Mutating a nanobody against a Sphingomonas GDSL-type esterase/lipase family protein

Target, the Sphingomonas protein: MRQAIAAAQIRLIEARGKKAARPDVVFLGDSITEFWLEADPWMFWPRRRNLGVSGSTTADMLIRFERDVVPLQPKILHVMGGTNDLWYGAPGPEASDSIANLVRIAERSKQLGISLILAAPPPISATAESLFASPHLYPVLVEALQRYGAAHDLVYVDYGDSLRDEHGGLRPRYTTDGVHLTRAGYHAMRQQTKQALRQLGA

Starting nanobody, numbered sequentially along the chain: QVQLVETGGGLVQPGGSLKLSCAASGSPVGSFPMGWYRQAPGKQRELVATMNYFGDTNSEDSVKGRFTISRDNAKNTVYLQMNSLKPEDTAVYYCNAEQKFPKVAEYWGQGTQVTVSS

Modelled complex:
């Protein structure tokens, strides 16, 4: 029964989000954001739009920010990216191009009066690291986002605080492939997400 | 990269049962949303059942209560259990996988014929 209710709620939430002229919150990201709707649908109720797109790099996200987010004029933008950049080999020394793309989204959000939640993506499990071209740059990305958020008084979330094991990787119970989260992983993120949204009045 | 091979089709009498298998290679089935589709002669391919990344399943109204999708990660295989078969279930059945990481891609098997006839 709970799974059947969740499936119906997912369809309703998607339809409502697509019809909203100005959503309260938009979530911009990759597959980790995209799957979030099915894992924890009440996070997106009633006027929160999920714009996760599988495979998106931070460069892709910057394009979609201008194309898809700006016209919606949300009150709050949740941004989480960089996993695909690390997979392909984050461009620029020390992931600088990936960081610059996320910083540009943050700068543009400020210019447009959109409140921002800047989120570090979940860590990569130790067993999946060998599949990535530049997994060693994950902590570099996270530290840069933390510093940028602090320097600009942004709401910053490190979801790794709820997900990492003692070695800094994604806990096995929160993943099946070392990258994507189980339902338990998304539920573990829930309080951090709710707190960040409350800080911005949602 | 990902290859899907359906088996288990055949001729069956109305009211009978079949279990289709979709063996995957090149990637774990638990890494993808999966689905079963069917195509009857002269008709468009239609969705029959789905399993999302989290293992939640859904069957379309025309087969709800009769068809169940499942998976076995150890065998890297997705199944379609078909019960109470009717002549209108006659079709080629296809397995589908939607890869979402690292690259977005869609994979199809070659299909297996199911014929429900006296």
């Amino acid at each position: 029964m709970r799974q059947a209710i969740a499936a119906a709620q997912i369809r309703l939430i998607e339809a409502r989000g697509k019809k909203a002229a100005r959503p309260d919150v938009v979530f911009l990201g990759d597959s980790i954001t995209e799957f979030w709707l099915e894992a924890d649908p009440w996070m997106f109720w009633p006027r929160r739009r999920n714009l996760g797109v599988s495979g998106s790099t931070t460069a892709d996200m910057l394009i979609r920010f201008e194309r898809d987010v700006v016209p919606l004029q949300p009150k709050i933008l949740h941004v989480m990216g960089g996993t695909n950049d690390l997979w392909y080999g984050a461009p620029g020394p020390e992931a600088s191009d990936s960081i610059a793309n996320l910083v540009r989204i943050a700068e543009r959000s400020k210019q447009l009066g959109i409140s921002l939640i800047l989120a570090a993506p979940p860590p990569i499990s130790a067993t999946a690291e060998s599949l990535f071209a530049s997994p060693h740059l994950y902590p570099v990305l996270v530290e840069a986002l933390q510093r940028y958020g602090a320097a600009h008084d942004l709401v910053y979330v490190d979801y790794g605080d709820s997900l990492r094991d003692e070695h800094g990787g994604l806990r096995p119970r929160y993943t099946t492939d070392g990258v994507h989260l189980t339902r338990a992983g998304y539920h573990a993120m829930r309080q951090q997400t709710k707190q960040a949204l409350r800080q911005l009045g949602a | 990269q990902v290859q899907l091979v359906e088996t288990g089709g055949g001729l069956v009498q109305p009211g009978g049962s079949l279990k289709l298998s979709c063996a995957a290679s090149g990637s774990p089935v638990g890494s993808f949303p999966m689905g079963w589709y069917r195509q009857a002669p002269g008709k468009q391919r239609e969705l029959v059942a789905t399993m999302n990344y989290f293992g939640d399943t859904n069957s379309e109204d025309s087969v709800k209560g009769r068809f169940t999708i499942s998976r076995d990660n150890a065998k890297n295989t997705v199944y379609l259990q078909m019960n109470s078969l009717k002549p209108e279930d006659t079709a080629v059945y296809y397995c589908n996988a939607e890869q979402k990481f690292p690259k977005v891609a869609e994979y199809w098997g070659q299909g297996t014929q199911v014929t429900v006839s006296s």

Nothing here was measured: all structures and effects on binding are computational predictions.

Trial 1. K100H changed the binder's Lys100, in CDR3, which formed a salt bridge with target Glu34 and lay against Phe35 and Ser54. The mutant was predicted to bind more avidly than the starting design and became the reference, the best design so far. Histidine gave up the salt bridge, kept the other contacts and hydrogen-bonded to target Ser54. A compact polar ring seemed to suit this spot better than a flexible charged chain.

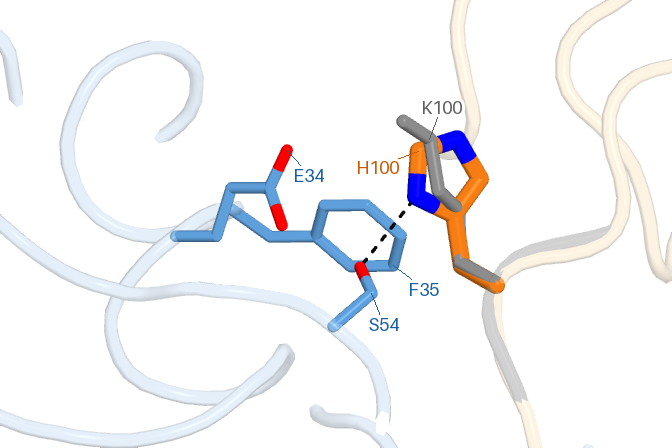
K100H beside target Glu34, Phe35 and Ser54, with the old side chain gray, the new one orange and target residues blue. The close-ups each come from a single predicted structure, whose polar contacts are dashed; a bond that most other predictions lack is treated as absent in the text.

Trial 2. P102F replaced a CDR3 proline that rested on target Trp87 and made a backbone hydrogen bond to Tyr88. With it, the binder was expected to bind worse, so the reference stood. Phe102 still met Trp87, but its backbone bonded to target Gly55 instead, and binder Phe101 lost contact with target Asn84. Proline's rigidity may have held the loop in register.

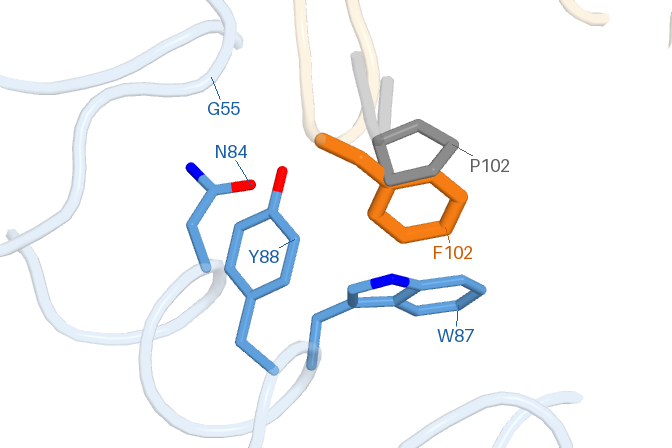
P102F with target Gly55, Asn84, Trp87 and Tyr88.

Trial 3. H100K, K103G and A105Y altered the binder's histidine at target Phe35 and Ser54, a lysine that grazed Tyr88, and an alanine with no stable contact. The prediction was a worse binder, and the set was dropped. Lys100 regained the Glu34 salt bridge but lacked the Ser54 hydrogen bond, while the other positions gained nothing. Undoing the first trial probably explained at least part of the loss.

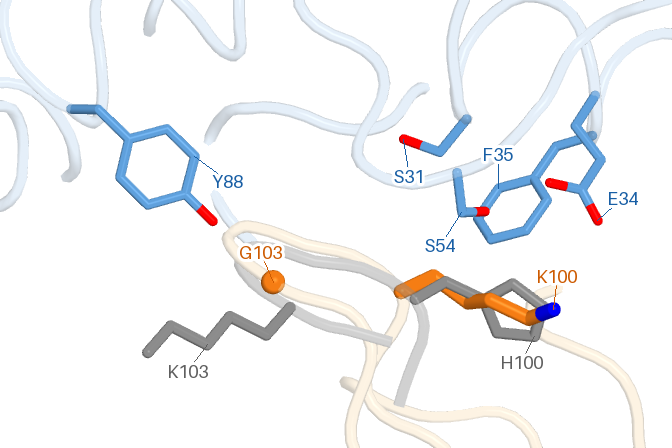
H100K and K103G with target Glu34, Phe35, Ser54 and Tyr88.

Trial 4. Y53E, D56Y and F101Y came together. In CDR2, Tyr53 touched target Phe35 and His180 and hydrogen-bonded to Thr176, while Asp56 touched Gln3 and paired with Arg183. In CDR3, Phe101 sat among target Asn84, Trp87, Phe132, Val179 and His180. The computed effect on binding was a large reduction, and the reference stayed. No reliable complex emerged. Losing a ring and a salt bridge could both have hurt, but no single mutation could be blamed.

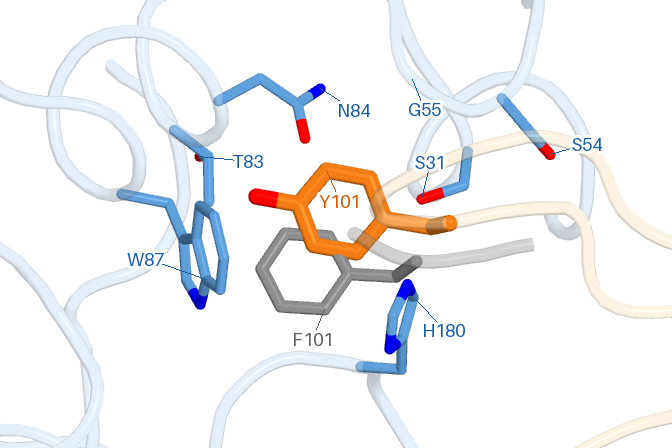
F101Y, laid onto the earlier design's pose, with target Thr83, Asn84, Trp87 and His180.

Trial 5. S31I, Y53F and N58K changed two binder residues without stable contacts and removed the Tyr53 hydroxyl near target Thr176. This mutant was predicted to bind more avidly and became the reference. Phe53 stayed against Phe35 and His180 without the hydrogen bond, Ile31 brushed Thr176 and Asp177, and Lys58 found no partner. The ring apparently mattered more than its hydroxyl, though the gain could not be assigned to one mutation.

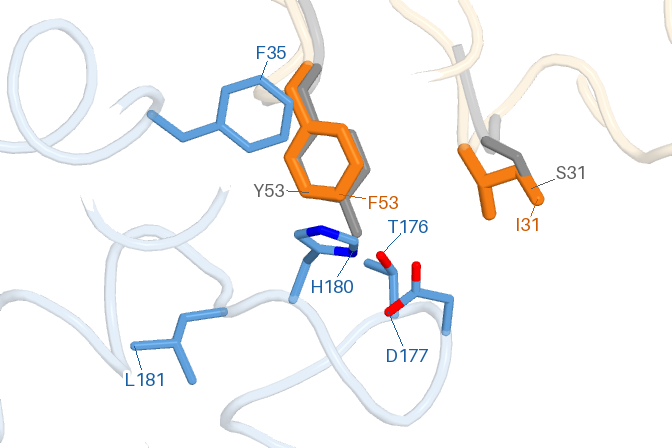
Y53F and S31I with target Phe35, Thr176, Asp177 and His180.

Trial 6. F54T, P102V and V104S were combined. Binder Phe54, in CDR2, nestled among target Phe35, Glu38, Ala39, Thr182, Arg183 and Tyr186; Pro102 met Trp87 and Tyr88, and Val104 leaned on target Ser54. Given these mutations, the binder was expected to bind far worse, and they were discarded. Its placement became uncertain. Threonine was probably too small for the Phe54 pocket, although the CDR3 changes may also have contributed.

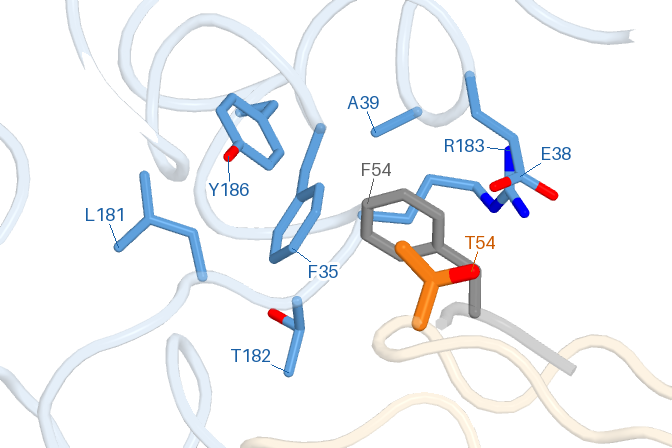
F54T with target Phe35, Glu38, Ala39, Thr182, Arg183 and Tyr186.

Trial 7. M51V, H100Y and V104D replaced a methionine that skimmed target Met1, the histidine now contacting Phe35 and hydrogen-bonding to Arg2 and Ser54, and the valine beside Ser54. The modelled result was a worse binder, leaving the reference unchanged. Val51 still skimmed Met1, and Asp104 gained a salt bridge to Arg2. Tyr100, however, lay against Phe35 and His180 without histidine's hydrogen bonds, and binder Pro102 lost its bond to Tyr88. Those losses plausibly outweighed the new charge pair.

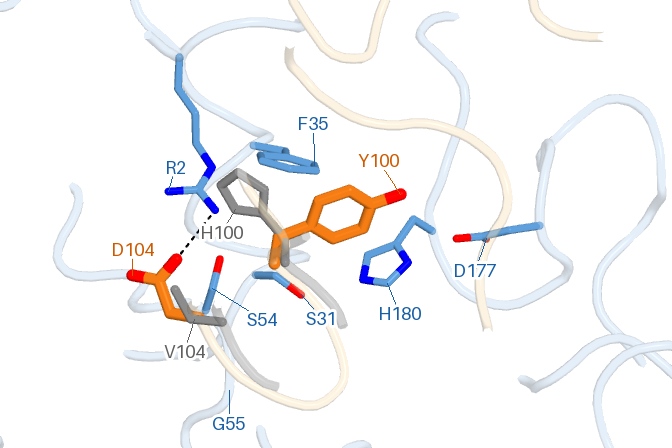
H100Y and V104D with target Arg2, Phe35, Ser54 and His180.

Trial 8. F54K alone changed the binder ring lodged between target Phe35, Glu38, Arg183, Tyr186 and their neighbours. Against the reference, the predicted effect was a large reduction in binding, and it was not kept. No dependable binding position was found. Although Glu38 offered an opposite charge, lysine would bring its own charge near Arg183 and could not supply a flat hydrophobic face.

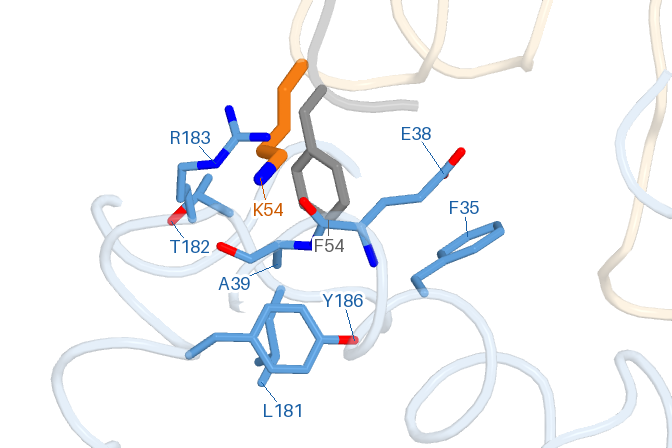
F54K, laid onto the earlier design's pose, with target Phe35, Glu38, Arg183 and Tyr186.

Trial 9. I31Y, P33Q and F53Y altered two CDR1 residues, lightly touching target Thr176 and Asp177 and target Met1 respectively, and the ring against Phe35 and His180. The mutant was predicted to bind less avidly than the reference and was set aside. Tyr31 settled against Asp177, Gln33 grazed Phe35 and Glu38, and Tyr53 recovered the Thr176 hydrogen bond. These added contacts did not explain the decline.

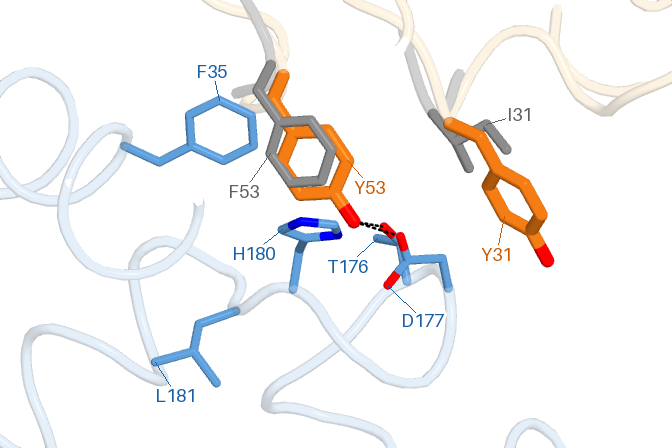
F53Y and I31Y with target Phe35, Thr176, Asp177 and His180.

Trial 10. F101Y, alone this time, added a hydroxyl to the binder ring surrounded by target Thr83, Asn84, Trp87, Phe132, Val179 and His180. With it, the binder was expected to bind worse, so phenylalanine stayed. Tyr101 retained those neighbours except Asn84 and made no hydrogen bond. Burying an unpaired hydroxyl in this largely hydrophobic pocket was the likely cost.

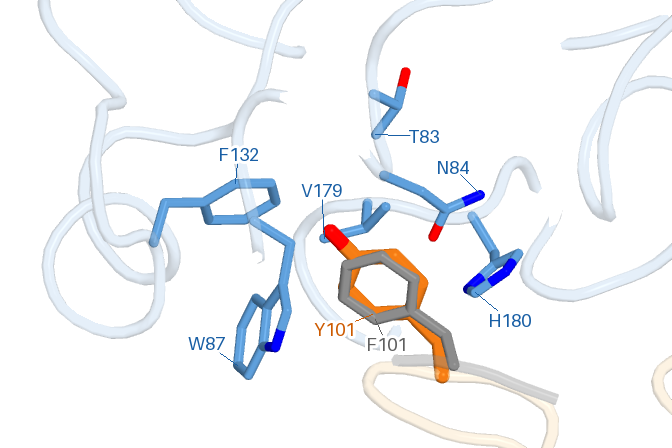
F101Y with target Thr83, Asn84, Trp87, Phe132, Val179 and His180.

Trial 11. P33L, F53L and E106D changed the proline near target Met1, the ring against Phe35 and His180, and a CDR3 glutamate with no lasting contact. The prediction was a far worse binder, and none was carried forward. The complex could not be modelled with confidence. Leucine at 53 may have fitted the target's rings poorly, but that change was not isolated.

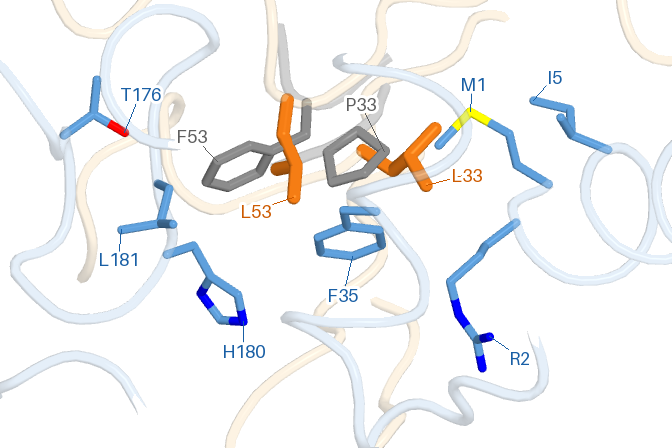
F53L and P33L with target Met1, Phe35, Thr176 and His180.

Trial 12. P33L, F101Y and V104A involved the same proline, the ring in the target's Trp87 pocket, and the valine on target Ser54. The computed effect on binding was a large reduction, and the reference held. Again there was no trustworthy complex. F101Y alone had done less harm, suggesting that one or both companions compounded it.

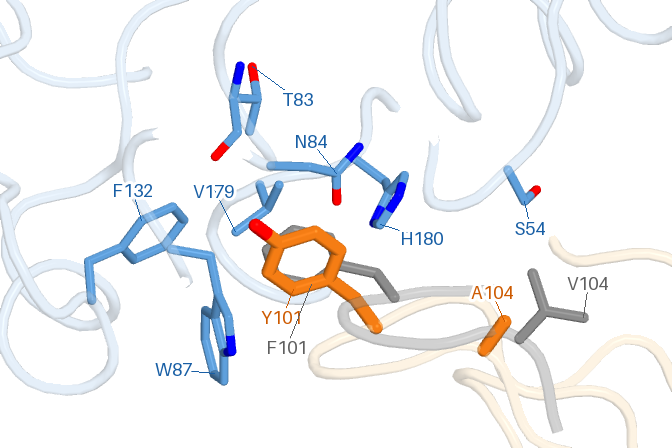
F101Y and V104A, laid onto the earlier design's pose, with target Ser54, Trp87, Phe132 and His180.

Trial 13. F101A removed the binder ring that contacted target Trp87, Phe132, Val179 and their neighbours. The mutant was predicted to bind less avidly than the reference and was dropped. Ala101 made only faint contact with target Ser31, Asn84 and His180. A methyl group presumably left most of the pocket empty.

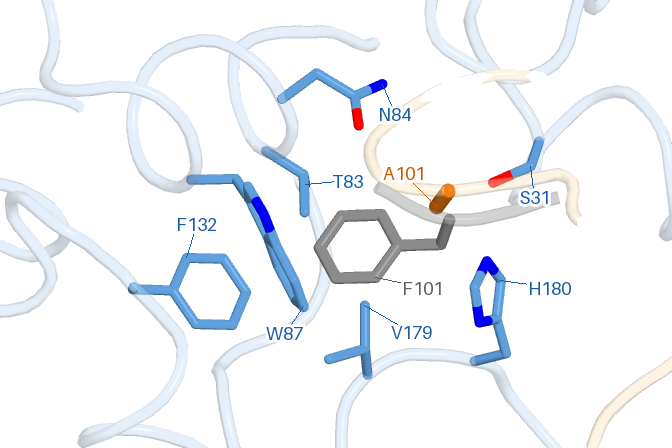
F101A with target Ser31, Asn84, Trp87, Phe132, Val179 and His180.

Trial 14. I31E, E98Y and H100Q replaced the isoleucine near target Thr176 and Asp177, a CDR3 glutamate against Met1, and the histidine at Arg2, Phe35 and Ser54. So altered, the binder was expected to bind far worse, and the reference remained. Its position on the target was unresolved. Repulsion between binder Glu31 and target Asp177 was one possible cause, and loss of the histidine ring another.

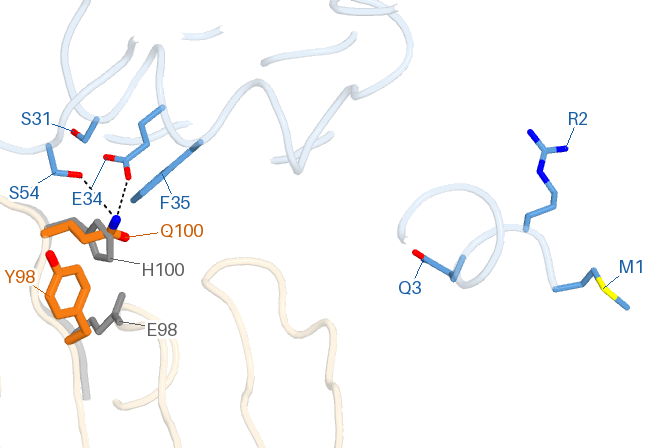
H100Q and E98Y with target Met1, Arg2, Phe35 and Ser54.

Trial 15. H100R by itself exchanged the histidine that touched target Phe35 and hydrogen-bonded to Arg2 and Ser54. The modelled result was a worse binder, so histidine stayed. Like lysine, Arg100 formed a salt bridge with Glu34 and lay against Phe35 and Ser54, without histidine's hydrogen bonds. Again the charge pair seemed an inadequate substitute.

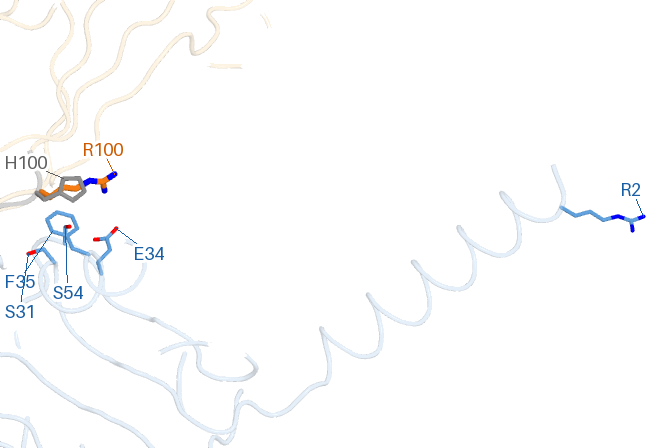
H100R with target Arg2, Glu34, Phe35 and Ser54.

Trial 16. P28L, V29I and F32R changed three CDR1 residues, none of which had a stable contact with the target. The predicted effect on binding was an improvement, and this became the reference. Ile29 met target Trp87, Leu131, Asp177 and Val179, Arg32 lay against Phe35 and formed a salt bridge with Glu38, and Leu28 brushed Asp177. The binder's Gly30 backbone also hydrogen-bonded to Asp177. Meanwhile, binder Asn52 left Glu38, and Pro102 traded its Tyr88 hydrogen bond for packing there. Drawing CDR1 into the interface probably drove the gain, with credit belonging to the set.

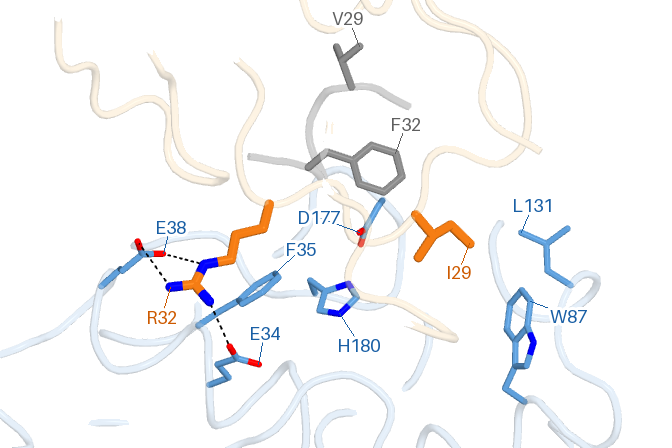
V29I and F32R, with the old binder laid onto the new pose, beside target Phe35, Glu38, Trp87, Leu131 and Asp177.

Trial 17. P33L was tried alone, at a proline that now had no stable target contact. The mutant was predicted to bind more avidly and became the reference. Leu33 made no stable contact either, but its binder neighbour Arg32 gained one with target Glu34. The effect was probably indirect, through the shape of the loop. The same mutation had appeared in two unsuccessful sets, so its companions or the earlier CDR1 sequence may have mattered there.

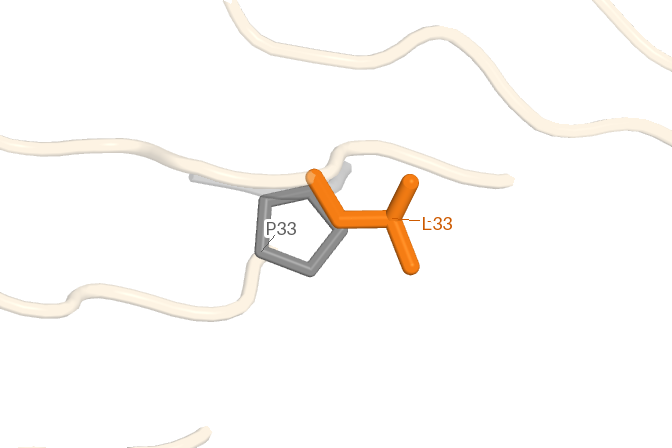
P33L, with no target residue close enough to be drawn.

Trial 18. L28N, G30T and F54W replaced the leucine grazing target Asp177, the glycine whose backbone bonded to it, and the ring in the pocket by Phe35 and Tyr186. With these, the binder was expected to bind far worse, and they were not kept. Asn28 reached target Leu131, Thr30 touched Phe35 and hydrogen-bonded to Asp177 and His180, and Trp54 bonded to the Leu181 backbone but lost Tyr186. Binder Ile29 left Trp87 and Val179, Arg32 lost its packing against Glu34, and Asp56 came close to the like-charged target Glu38. Bulkier side chains at 30 and 54 may have displaced the loops, costing more than the new bonds repaid.

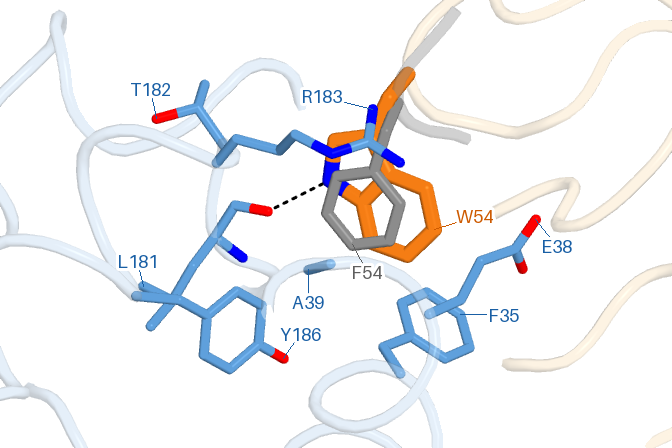
F54W with target Phe35, Glu38, Leu181, Arg183 and Tyr186.

The best design overall came from trial 17 and carried P28L, V29I, S31I, F32R, P33L, Y53F, N58K and K100H. It was predicted to bind far better than the starting nanobody, with a confidently modelled interface.

Final sequence: QVQLVETGGGLVQPGGSLKLSCAASGSLIGIRLMGWYRQAPGKQRELVATMNFFGDTKSEDSVKGRFTISRDNAKNTVYLQMNSLKPEDTAVYYCNAEQHFPKVAEYWGQGTQVTVSS

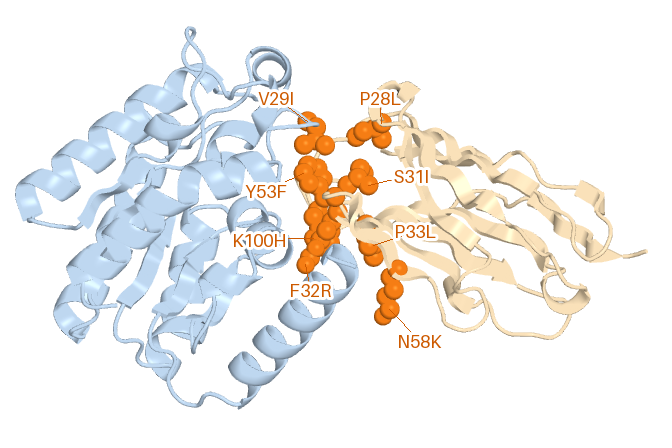
The whole final complex, with the target pale blue, the binder pale orange and side chains that differ from the start as orange spheres.

For this target, the predictions favor phenylalanine in two pockets: binder position 54 among target Phe35, Glu38, Ala39, Thr182, Arg183 and Tyr186, and position 101 among Trp87, Phe132, Val179 and His180. Position 100 prefers histidine, hydrogen-bonded to target Ser54, and position 102 proline, against Trp87 and Tyr88. With evidence only from combined mutations, they also favor a ring at 53 against Phe35 and His180, and Asp56 paired with target Arg183.

In CDR1, the favored combination has a branched hydrophobic residue at 29 against target Trp87 and Val179, glycine at 30 with its backbone bonded to Asp177, and arginine at 32, which in the final model forms salt bridges with Glu34 and Glu38. Leucine at 33 appears to support that arrangement indirectly.

The predictions argue against lysine at 54, lysine or arginine at 100, alanine or tyrosine at 101, and phenylalanine at 102. They also caution against chasing extra salt bridges or hydrogen bonds, which repeatedly turned up in designs expected to bind worse.